# Side-chain replacements in a nanobody against a Deinococcus DinB-like protein

The target is a DinB-like domain-containing protein from Deinococcus, possibly just one domain of it.

Target sequence: MNSVTRPQSGDYPPFYARYVNLAPEDDVVGAMLAQAPITRAAILSFAERPDFRYAPDKWSVKGVMGHMADTERVFGFRALWFARADPSPLPGFEQDGWMAASDFEAQPLEALLAGFEAARTSNLHLLRQLAPEAWERRGQASGHDFTVRAYAHLLLGHERAHLQILAERYT

The site spans two helical stretches and the loop residues that follow them, one stretch rich in alanine, the other more polar and at the C-terminus. The binder is a 117-residue nanobody, numbered sequentially along the chain rather than by an antibody scheme.

Starting design: QVQLQESGGGLVQPGGSLRLSCAASGFTFEVVLLRWYRQAPGEEREFVAFIFVGFPWTNYADSVKGRFTISRDNGKNTLYLQMNSLKPEDTAVYFCVAQGPYKSRSWGQGTQVTVSS

Folding the sequences together gives this model.
């Protein structure tokens, strides 16, 4: 438990502000718990057309869901790595290449959603057990510095960013 | 099937305000996502705003941020769009959309908003 609750300027590169700003809650773990049923209902509201793309070069609903699950795993791993004070830098990942190598289109949307939910549950268990000082630890991923606190907010913000795209573009 | 009825459109001068309403009636299903879209003559339908039910998460198209506010009345199944500082480019037919899990998407018939000096 800790009383400092939001990432500050310098805790993440400016590009990631777009995600951090979508997770404004002081209690990010509580917010993730509250988000879970909302995300489930939102994703299932697109289940009638799971292969739909709003343009030929855009991901399907399944693609978006699979990417959300992949990113949950990557960001959760980064949070773990930095929380354990490992000094080794972590690589980035190329999301279009990962999409191209994926089998998301062969999976039911509900299975992709369940994969995301499993990863979120694992990440929540990690975050709940961190000592206050672990939240402030820093590490490097994709050549940029982050705190563990930043990644906790990025987990939630990234989830919300994709739900926002679904709500705006997938009609 | 849920029926959606928009109201509150009309003719207004630039700088004016209108409040659109979208009332749900008929057989109800669980609604998760409520949206406003608009369509000007000869143009494609454009996203305006959304609100998720059960979590006060809203967003707006860049062209309307700061001027429009989406809201809902939980007790009456009514969606609102408050439109302030209206401009001629806001002239369009405005549609509400309700979406829930599995096979539950409904569109209203639209209401005309005309902003003219």
């Amino acid at each position: 438990m800790n009383s400092v609750t939001r990432p500050q300027s310098g805790d993440y590169p400016p590009f990631y502000a777009r995600y951090v700003n979508l997770a404004p809650e002081d209690d990010v773990v509580g917010a993730m718990l509250a988000q879970a049923p909302i995300t489930r209902a939102a994703i299932l509201s697109f289940a009638e057309r799971p292969d739909f793309r709003y343009a030929p070069d855009k991901w399907s609903v399944k693609g978006v869901m699979g990417h959300m699950a992949d990113t949950e795993r990557v960001f959760g791993f980064r949070a773990l790595w930095f929380a354990r004070a490992d000094p080794s830098p972590l690589p980035g990942f190329e999301q279009d290449g990962w999409m191209a190598a994926s089998d998301f289109e062969a999976q039911p949307l509900e299975a992709l959603l369940a994969g995301f939910e499993a990863a979120r549950t694992s990440n929540l268990h990690l975050l709940r057990q961190l000592a206050p000082e672990a939240w402030e630890r820093r590490g490097q991923a994709s050549g940029h510095d982050f705190t563990v606190r930043a990644y906790a907010h990025l987990l939630l913000g990234h989830e919300r960013a994709h739900l926002q795209i679904l709500a705006e573009r997938y009609t | 099937q849920v029926q959606l009825q928009e109201s509150g459109g009309g003719l207004v001068q630039p700088g004016g305000s209108l409040r659109l309403s979208c009332a749900a009636s008929g057989f109800t299903f669980e609604v998760v996502l409520l949206r406003w879209y608009r369509q000007a003559p000869g143009e494609e339908r454009e996203f305006v705003a959304f609100i998720f039910v059960g979590f006060p998460w809203t967003n707006y198209a860049d062209s309307v941020k700061g001027r429009f506010t989406i809201s809902r009345d939980n007790g009456k199944n009514t969606l609102y769009l408050q439109m302030n500082s209206l401009k001629p480019e806001d002239t369009a037919v405005y549609f509400c959309v309700a979406q829930g899990p599995y096979k539950s998407r409904s569109w209203g018939q639209g209401t005309q908003v005309t902003v003219s000096s």

Every structure here, and every effect of a sequence change, comes from computation rather than measurement. Each round modifies the best design so far, the incumbent, and is compared with it.

## Round 1: Phe55 to Ser and Gln99 to Asn

The binder's Phe55, in CDR2, rests on the target's Ile38 and Arg160, while Gln99, in CDR3, hydrogen-bonds to the backbone and side chain of target Ser45. The double variant is predicted to bind far better and becomes the incumbent.

Ser55 keeps only the Ile38 contact, and Asn99 retains the backbone bond. Binder Val32 shifts from target Ala42 to Ser45, and binder Leu33 and Arg35 gain packing on Phe46 and Ala167, respectively. Smaller side chains may let the surfaces settle closer, though neither replacement can be credited alone.

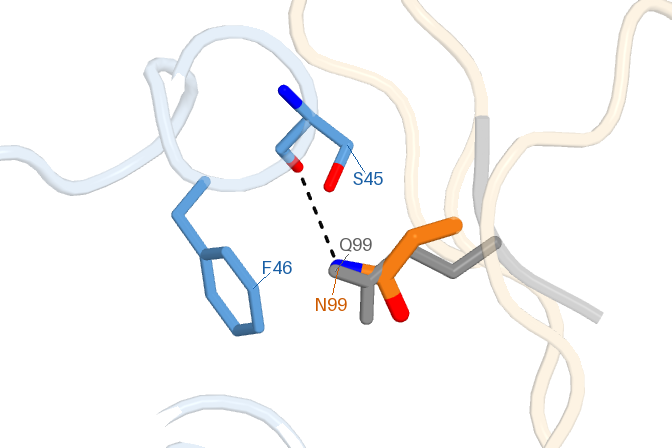
Gln99 to Asn beside target Ser45 and Phe46, with the old side chain gray, the new one orange and target residues blue. Each close-up shows one of several predicted models, with close polar atoms joined by dashes; the description keeps to bonds found in a majority of the models.

## Round 2: Asn99 to Phe

Asn99 lies against target Ser45 and bonds to its backbone. Put simply, phenylalanine here is predicted to weaken binding greatly, so the incumbent stays.

The variant has no reliable docked position. A phenyl ring cannot supply that hydrogen bond and is probably too bulky.

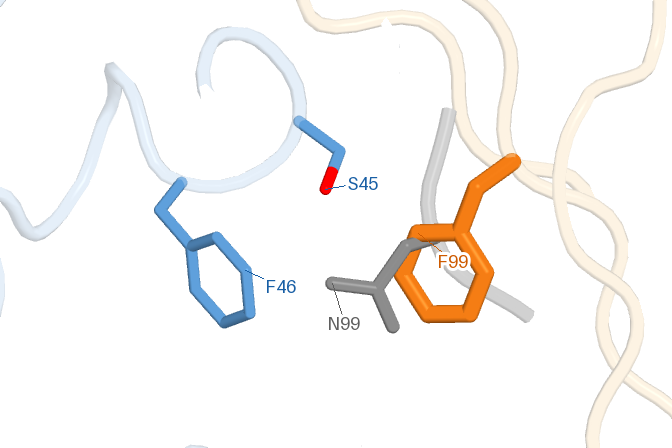
Asn99 to Phe, with target Ser45 and Phe46.

## Round 3: Arg105 to Pro

Arg105, in CDR3, packs on target Thr171 and bonds to its backbone, but sits near the like charge of target Arg49. The proline variant is expected to bind about the same and is not kept.

Pro105 only grazes both residues. Binder Tyr102 gains a backbone bond to target Leu44, while Lys103 loses its packing on Glu48. Relief from repulsion may offset the lost contacts.

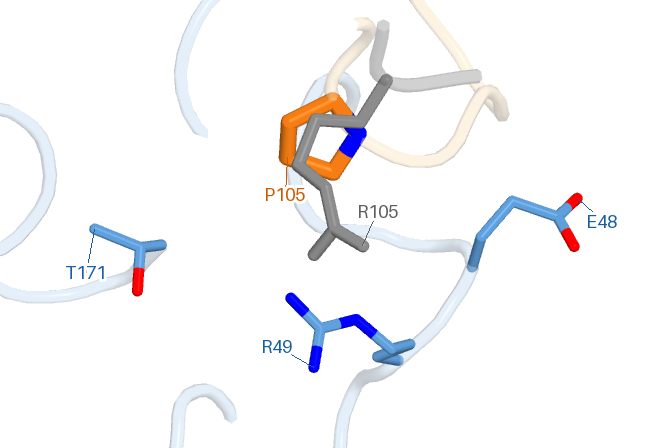
Arg105 to Pro, with target Glu48, Arg49 and Thr171.

## Round 4: Arg105 to Gln

The same arginine, between target Thr171 and Arg49, now becomes glutamine. The modelled complex seems just as tightly bound, and Arg105 stays.

Gln105 keeps the backbone bond, shedding the charge and the packing. Since proline does about as well without that bond, this position probably contributes little overall.

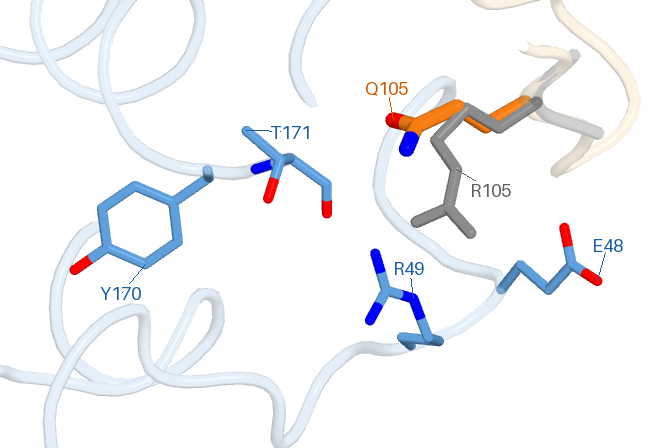
Arg105 to Gln, with target Glu48, Arg49, Tyr170 and Thr171.

## Round 5: Arg35 to Phe

Arg35, assigned to CDR1, packs on target Ala167 and bonds to the backbones of Ala167 and Tyr170. The phenylalanine variant is predicted to bind far worse and is dropped.

No dependable pose emerges. The end of a helix exposes backbone carbonyls, which arginine can plausibly cap and a nonpolar ring cannot.

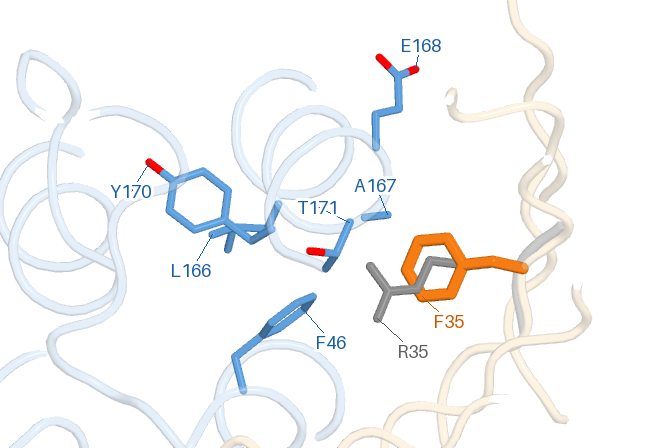
Arg35 to Phe, laid onto the earlier design's pose, with target Phe46, Leu166, Ala167, Glu168, Tyr170 and Thr171.

## Round 6: Val32 to Thr and Asn59 to Ser

Val32, in CDR1, touches target Ala41 and Ser45. Asn59, in CDR2, bonds to target Gln164 and Glu168 and packs on Gln164. Together the replacements sharply loosen predicted binding, and neither is kept.

Thr32 scarcely reaches its partners, and Ser59 keeps both bonds but loses the packing. Binder Arg35 and Lys103 also lose packing. A less snug fit is the likely cause, though the two effects cannot be separated.

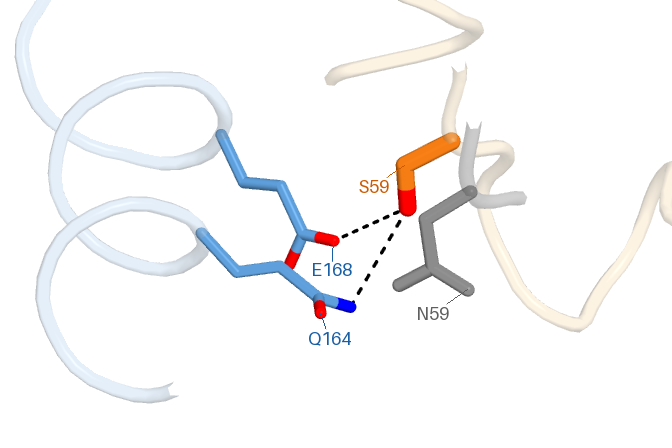
Asn59 to Ser, with target Gln164 and Glu168.

## Round 7: Leu33 to Val

Leu33, in CDR1, contacts target Phe46 and Ala167, one from each helix. The valine variant is expected to bind much worse, leaving the incumbent in place.

Its placement on the target is uncertain. Valine is also hydrophobic, but probably too short to bridge the helices.

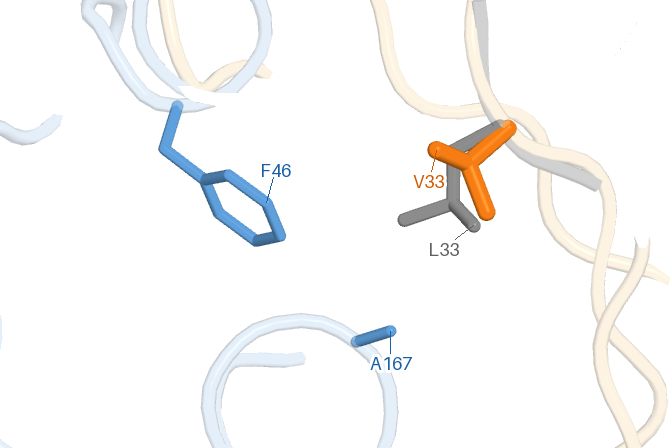
Leu33 to Val, laid onto the earlier design's pose, with target Phe46 and Ala167.

## Round 8: Asn99 to Thr

Asn99, the backbone partner of target Ser45, becomes threonine. The complex seems far more loosely bound in the prediction, so Asn99 remains.

Again the docking is unreliable. Threonine is small and polar, which suggests that avoiding bulk is not enough: the amide's reach and geometry probably matter.

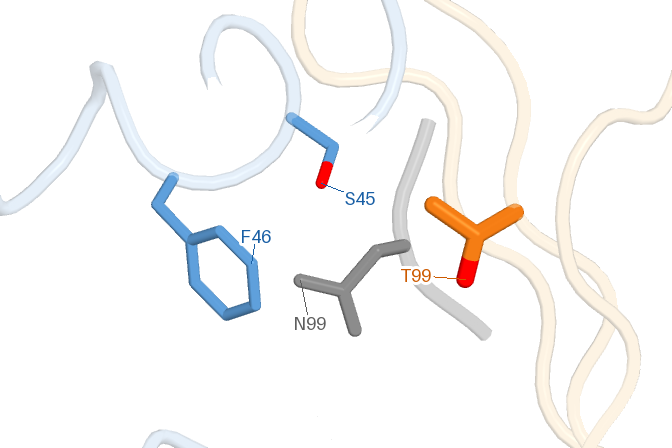
Asn99 to Thr, with target Ser45 and Phe46.

## Round 9: Phe52 to Asn and Trp57 to Asn

In CDR2, Phe52 covers target Ala42 and Ala167, and Trp57 lies on target Arg160 and Leu163. This variant is predicted to bind far worse and is set aside.

It finds no convincing pose. Two small amides presumably cannot bury the surface that the rings cover, although either loss could dominate.

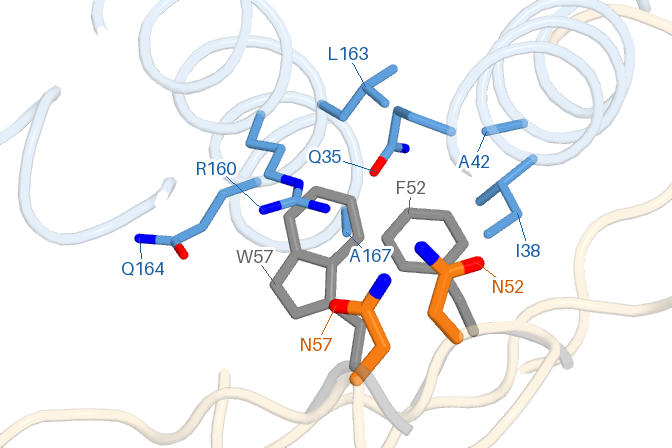
Phe52 to Asn and Trp57 to Asn, laid onto the earlier design's pose, with target Gln35, Ile38, Ala42, Arg160, Leu163, Gln164 and Ala167.

## Round 10: Arg35 to Leu and Asn99 to Tyr

Both original residues bond to target backbone, Arg35 at Ala167 and Tyr170, Asn99 at Ser45. Replacing them makes the binder stick much less tightly in the model, and the incumbent holds.

No trustworthy complex forms. Leucine cannot donate side-chain hydrogen bonds and tyrosine is bulky, so the result fits the earlier single replacements without isolating either change.

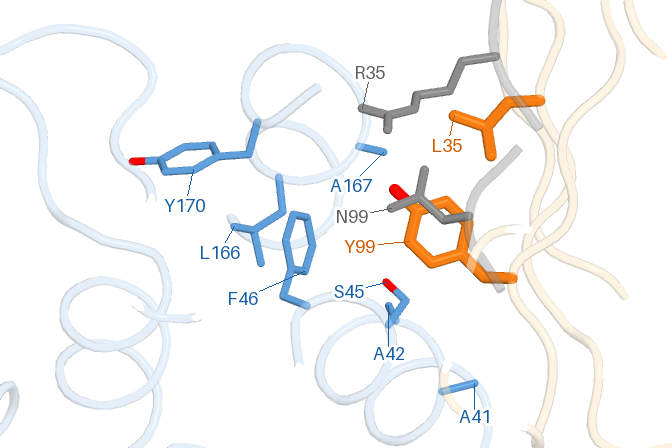
Arg35 to Leu and Asn99 to Tyr, with target Ala41, Ala42, Ser45, Phe46, Leu166, Ala167 and Tyr170.

## Round 11: Gly100 to Ala

Gly100, in CDR3, only brushes target Ser45. The alanine variant is expected to bind better and becomes the incumbent.

Ala100 itself makes only glancing contact with Leu44 and Ser45. However, binder Pro101 now packs on target Ala41 and Leu44, and Tyr102 forms a backbone-to-backbone bond with Leu44. Packing is lost between Val32 and Ser45, Ser55 and Ile38, and Lys103 and Glu48. Alanine restricts the backbone more than glycine, and may hold the loop against the helix.

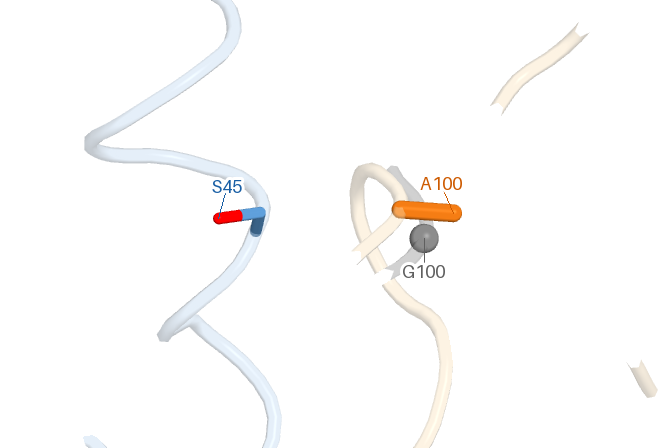
Gly100 to Ala, with target Ser45.

## Round 12: Pro56 to Gly

Pro56, in CDR2, has no persistent contact with the target. With glycine, the modelled complex seems more tightly bound, and this variant takes over as incumbent.

Gly56 has no steady contact either, while binder Trp57 loses its packing on Leu163 and Arg105 loses a bond to the Tyr170 backbone. The contacts do not explain the gain; glycine may simply ease the turn.

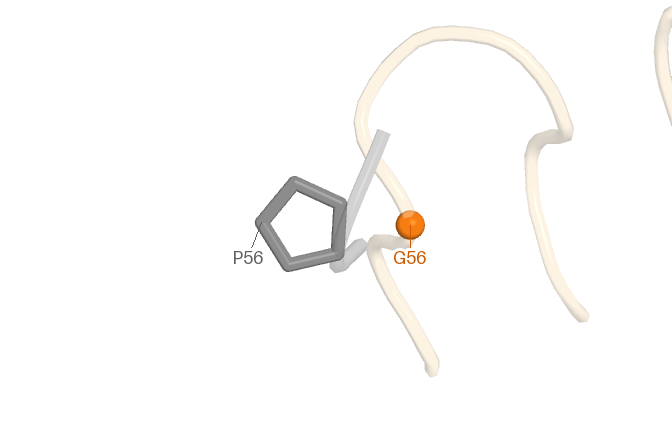
Pro56 to Gly, with no target residue near enough to be drawn.

## Round 13: Tyr102 to Pro and Lys103 to Arg

Tyr102 packs on target Leu44 and Ala47, and bonds to Glu110 and the Leu44 backbone. Lys103 just skims target Ser45 and Glu48. The variant is predicted to bind far worse and is not kept.

Pro102 loses steady contact, Arg103 only grazes Glu48, and binder Pro101 slides from Ala41 to Ser45. Proline lacks both the aromatic ring and a backbone NH, making it the likelier cause, though it is not tested alone.

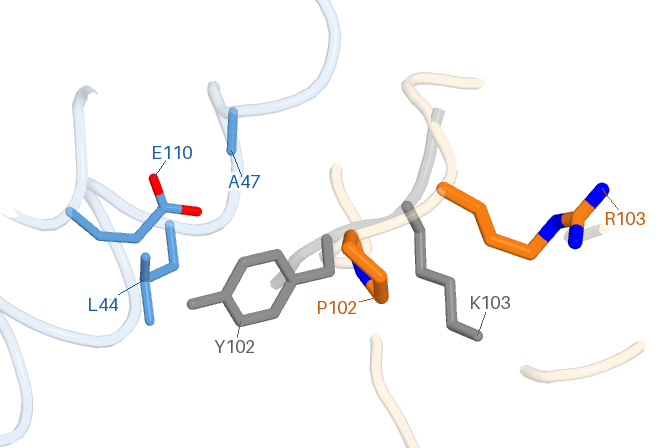
Tyr102 to Pro and Lys103 to Arg, with target Leu44, Ala47 and Glu110.

## Round 14: Phe50 to Tyr and Asn99 to Ser

Phe50, in CDR2, sits on target Gln164, Ala167 and Glu168, and Asn99 holds the Ser45 backbone. The pair greatly weakens predicted binding, so the incumbent stands.

Tyr50 keeps the same partners, whereas Ser99 loses the bond and hardly reaches Ser45. That points toward position 99, although the added hydroxyl at 50 could also carry a cost.

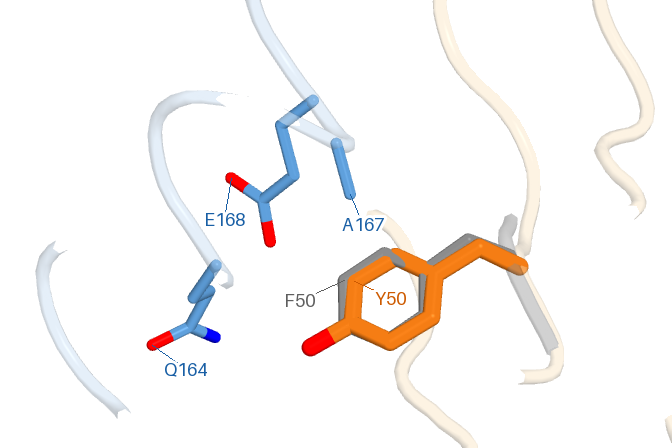
Phe50 to Tyr, with target Gln164, Ala167 and Glu168.

## Round 15: Arg35 to His

Arg35, bonded to the backbones of target Ala167 and Tyr170, becomes histidine. This variant is expected to bind much worse and is dropped.

His35 bonds only to Ala167. Binder Leu33 comes off Phe46, and Tyr37 and Asn99 lose their bonds to the Glu168 and Ser45 backbones. New packing of Trp57 on Leu163 and Arg105 on Arg49 does not compensate. Arginine's length and multiple donors probably help seat the whole interface.

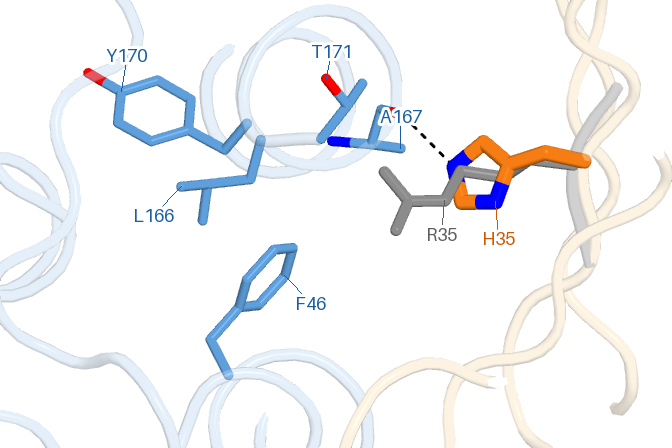
Arg35 to His, with target Phe46, Leu166, Ala167, Tyr170 and Thr171.

## Round 16: Tyr102 to Gly and Lys103 to Tyr

Tyr102 engages target Leu44, Ala47 and Glu110, while Lys103 lies lightly by Ser45 and Glu48. With these replacements the predicted complex seems more loosely bound, and neither is carried forward.

Gly102 merely brushes Leu44, and Tyr103 does the same to Glu48. Moving the ring along by one residue apparently fails to recover its contacts. The penalty is smaller than in round 13, perhaps because glycine constrains the loop less than proline.

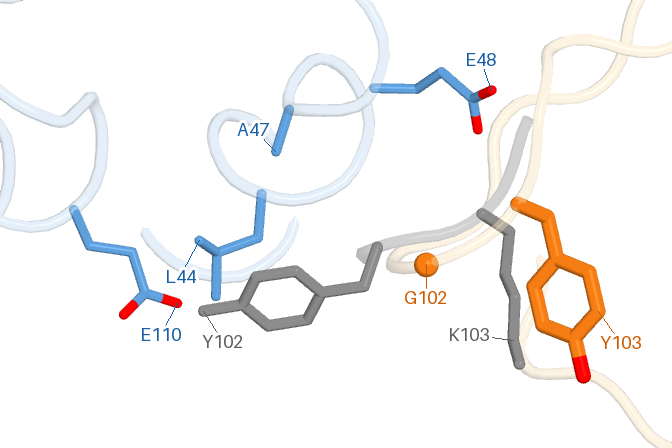
Tyr102 to Gly and Lys103 to Tyr, with target Leu44, Ala47, Glu48 and Glu110.

## Round 17: Ser104 to Asn

Ser104, in CDR3, rests against target Glu48. The asparagine variant is predicted to bind about equally, so the incumbent stays.

Asn104 keeps that contact, and binder Asn99 adds a bond to the Ser45 side chain without evident benefit. Either small polar residue seems to fit.

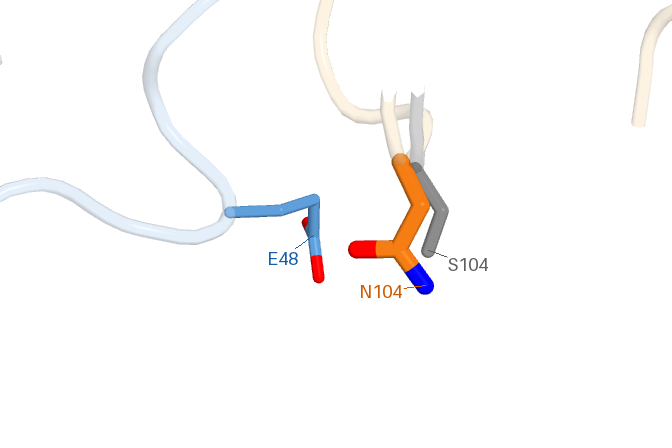
Ser104 to Asn, with target Glu48.

## The final design and what the target wants

The best design is the round 12 variant, carrying Phe55 to Ser, Pro56 to Gly, Gln99 to Asn and Gly100 to Ala. Its interface is confidently modelled, and it is predicted to bind far better than the start.

Final design: QVQLQESGGGLVQPGGSLRLSCAASGFTFEVVLLRWYRQAPGEEREFVAFIFVGSGWTNYADSVKGRFTISRDNGKNTLYLQMNSLKPEDTAVYFCVANAPYKSRSWGQGTQVTVSS

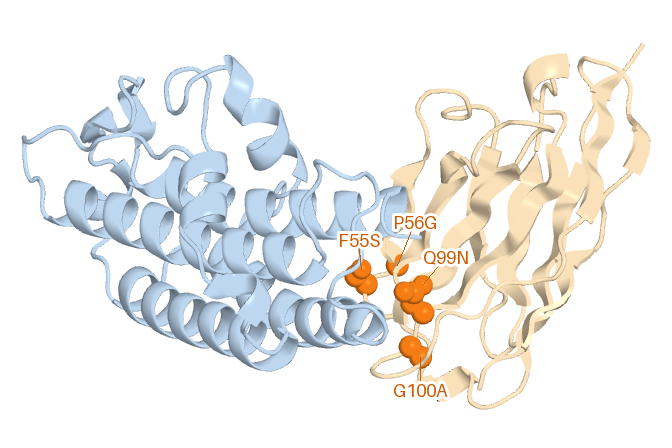
The whole final complex, with the target pale blue, the binder pale orange and side chains that differ from the start as orange spheres.

The predictions favor a binder that bonds to exposed target backbone: arginine at 35 for Ala167 and Tyr170, and asparagine at 99 for Ser45. They also favor leucine at 33, long enough to span target Phe46 and Ala167.

Around this core they favor aromatic cover, with binder Phe52 over Ala42 and Ala167, Trp57 over Arg160 and Gln164, and Tyr102 on Leu44, reaching to Glu110. That evidence comes from paired replacements, as does the case for keeping Val32, Phe50 and Asn59. Binder Tyr37 and Phe47 also contact target Glu168 but are untested.

Alanine at 100 and glycine at 56 are favored, probably for loop shape, while 104 and 105 tolerate the replacements tried. The predictions argue against shortening Leu33, stripping away the aromatic rings, or trading Arg35 or Asn99 for either a hydrophobic side chain or a shorter polar one.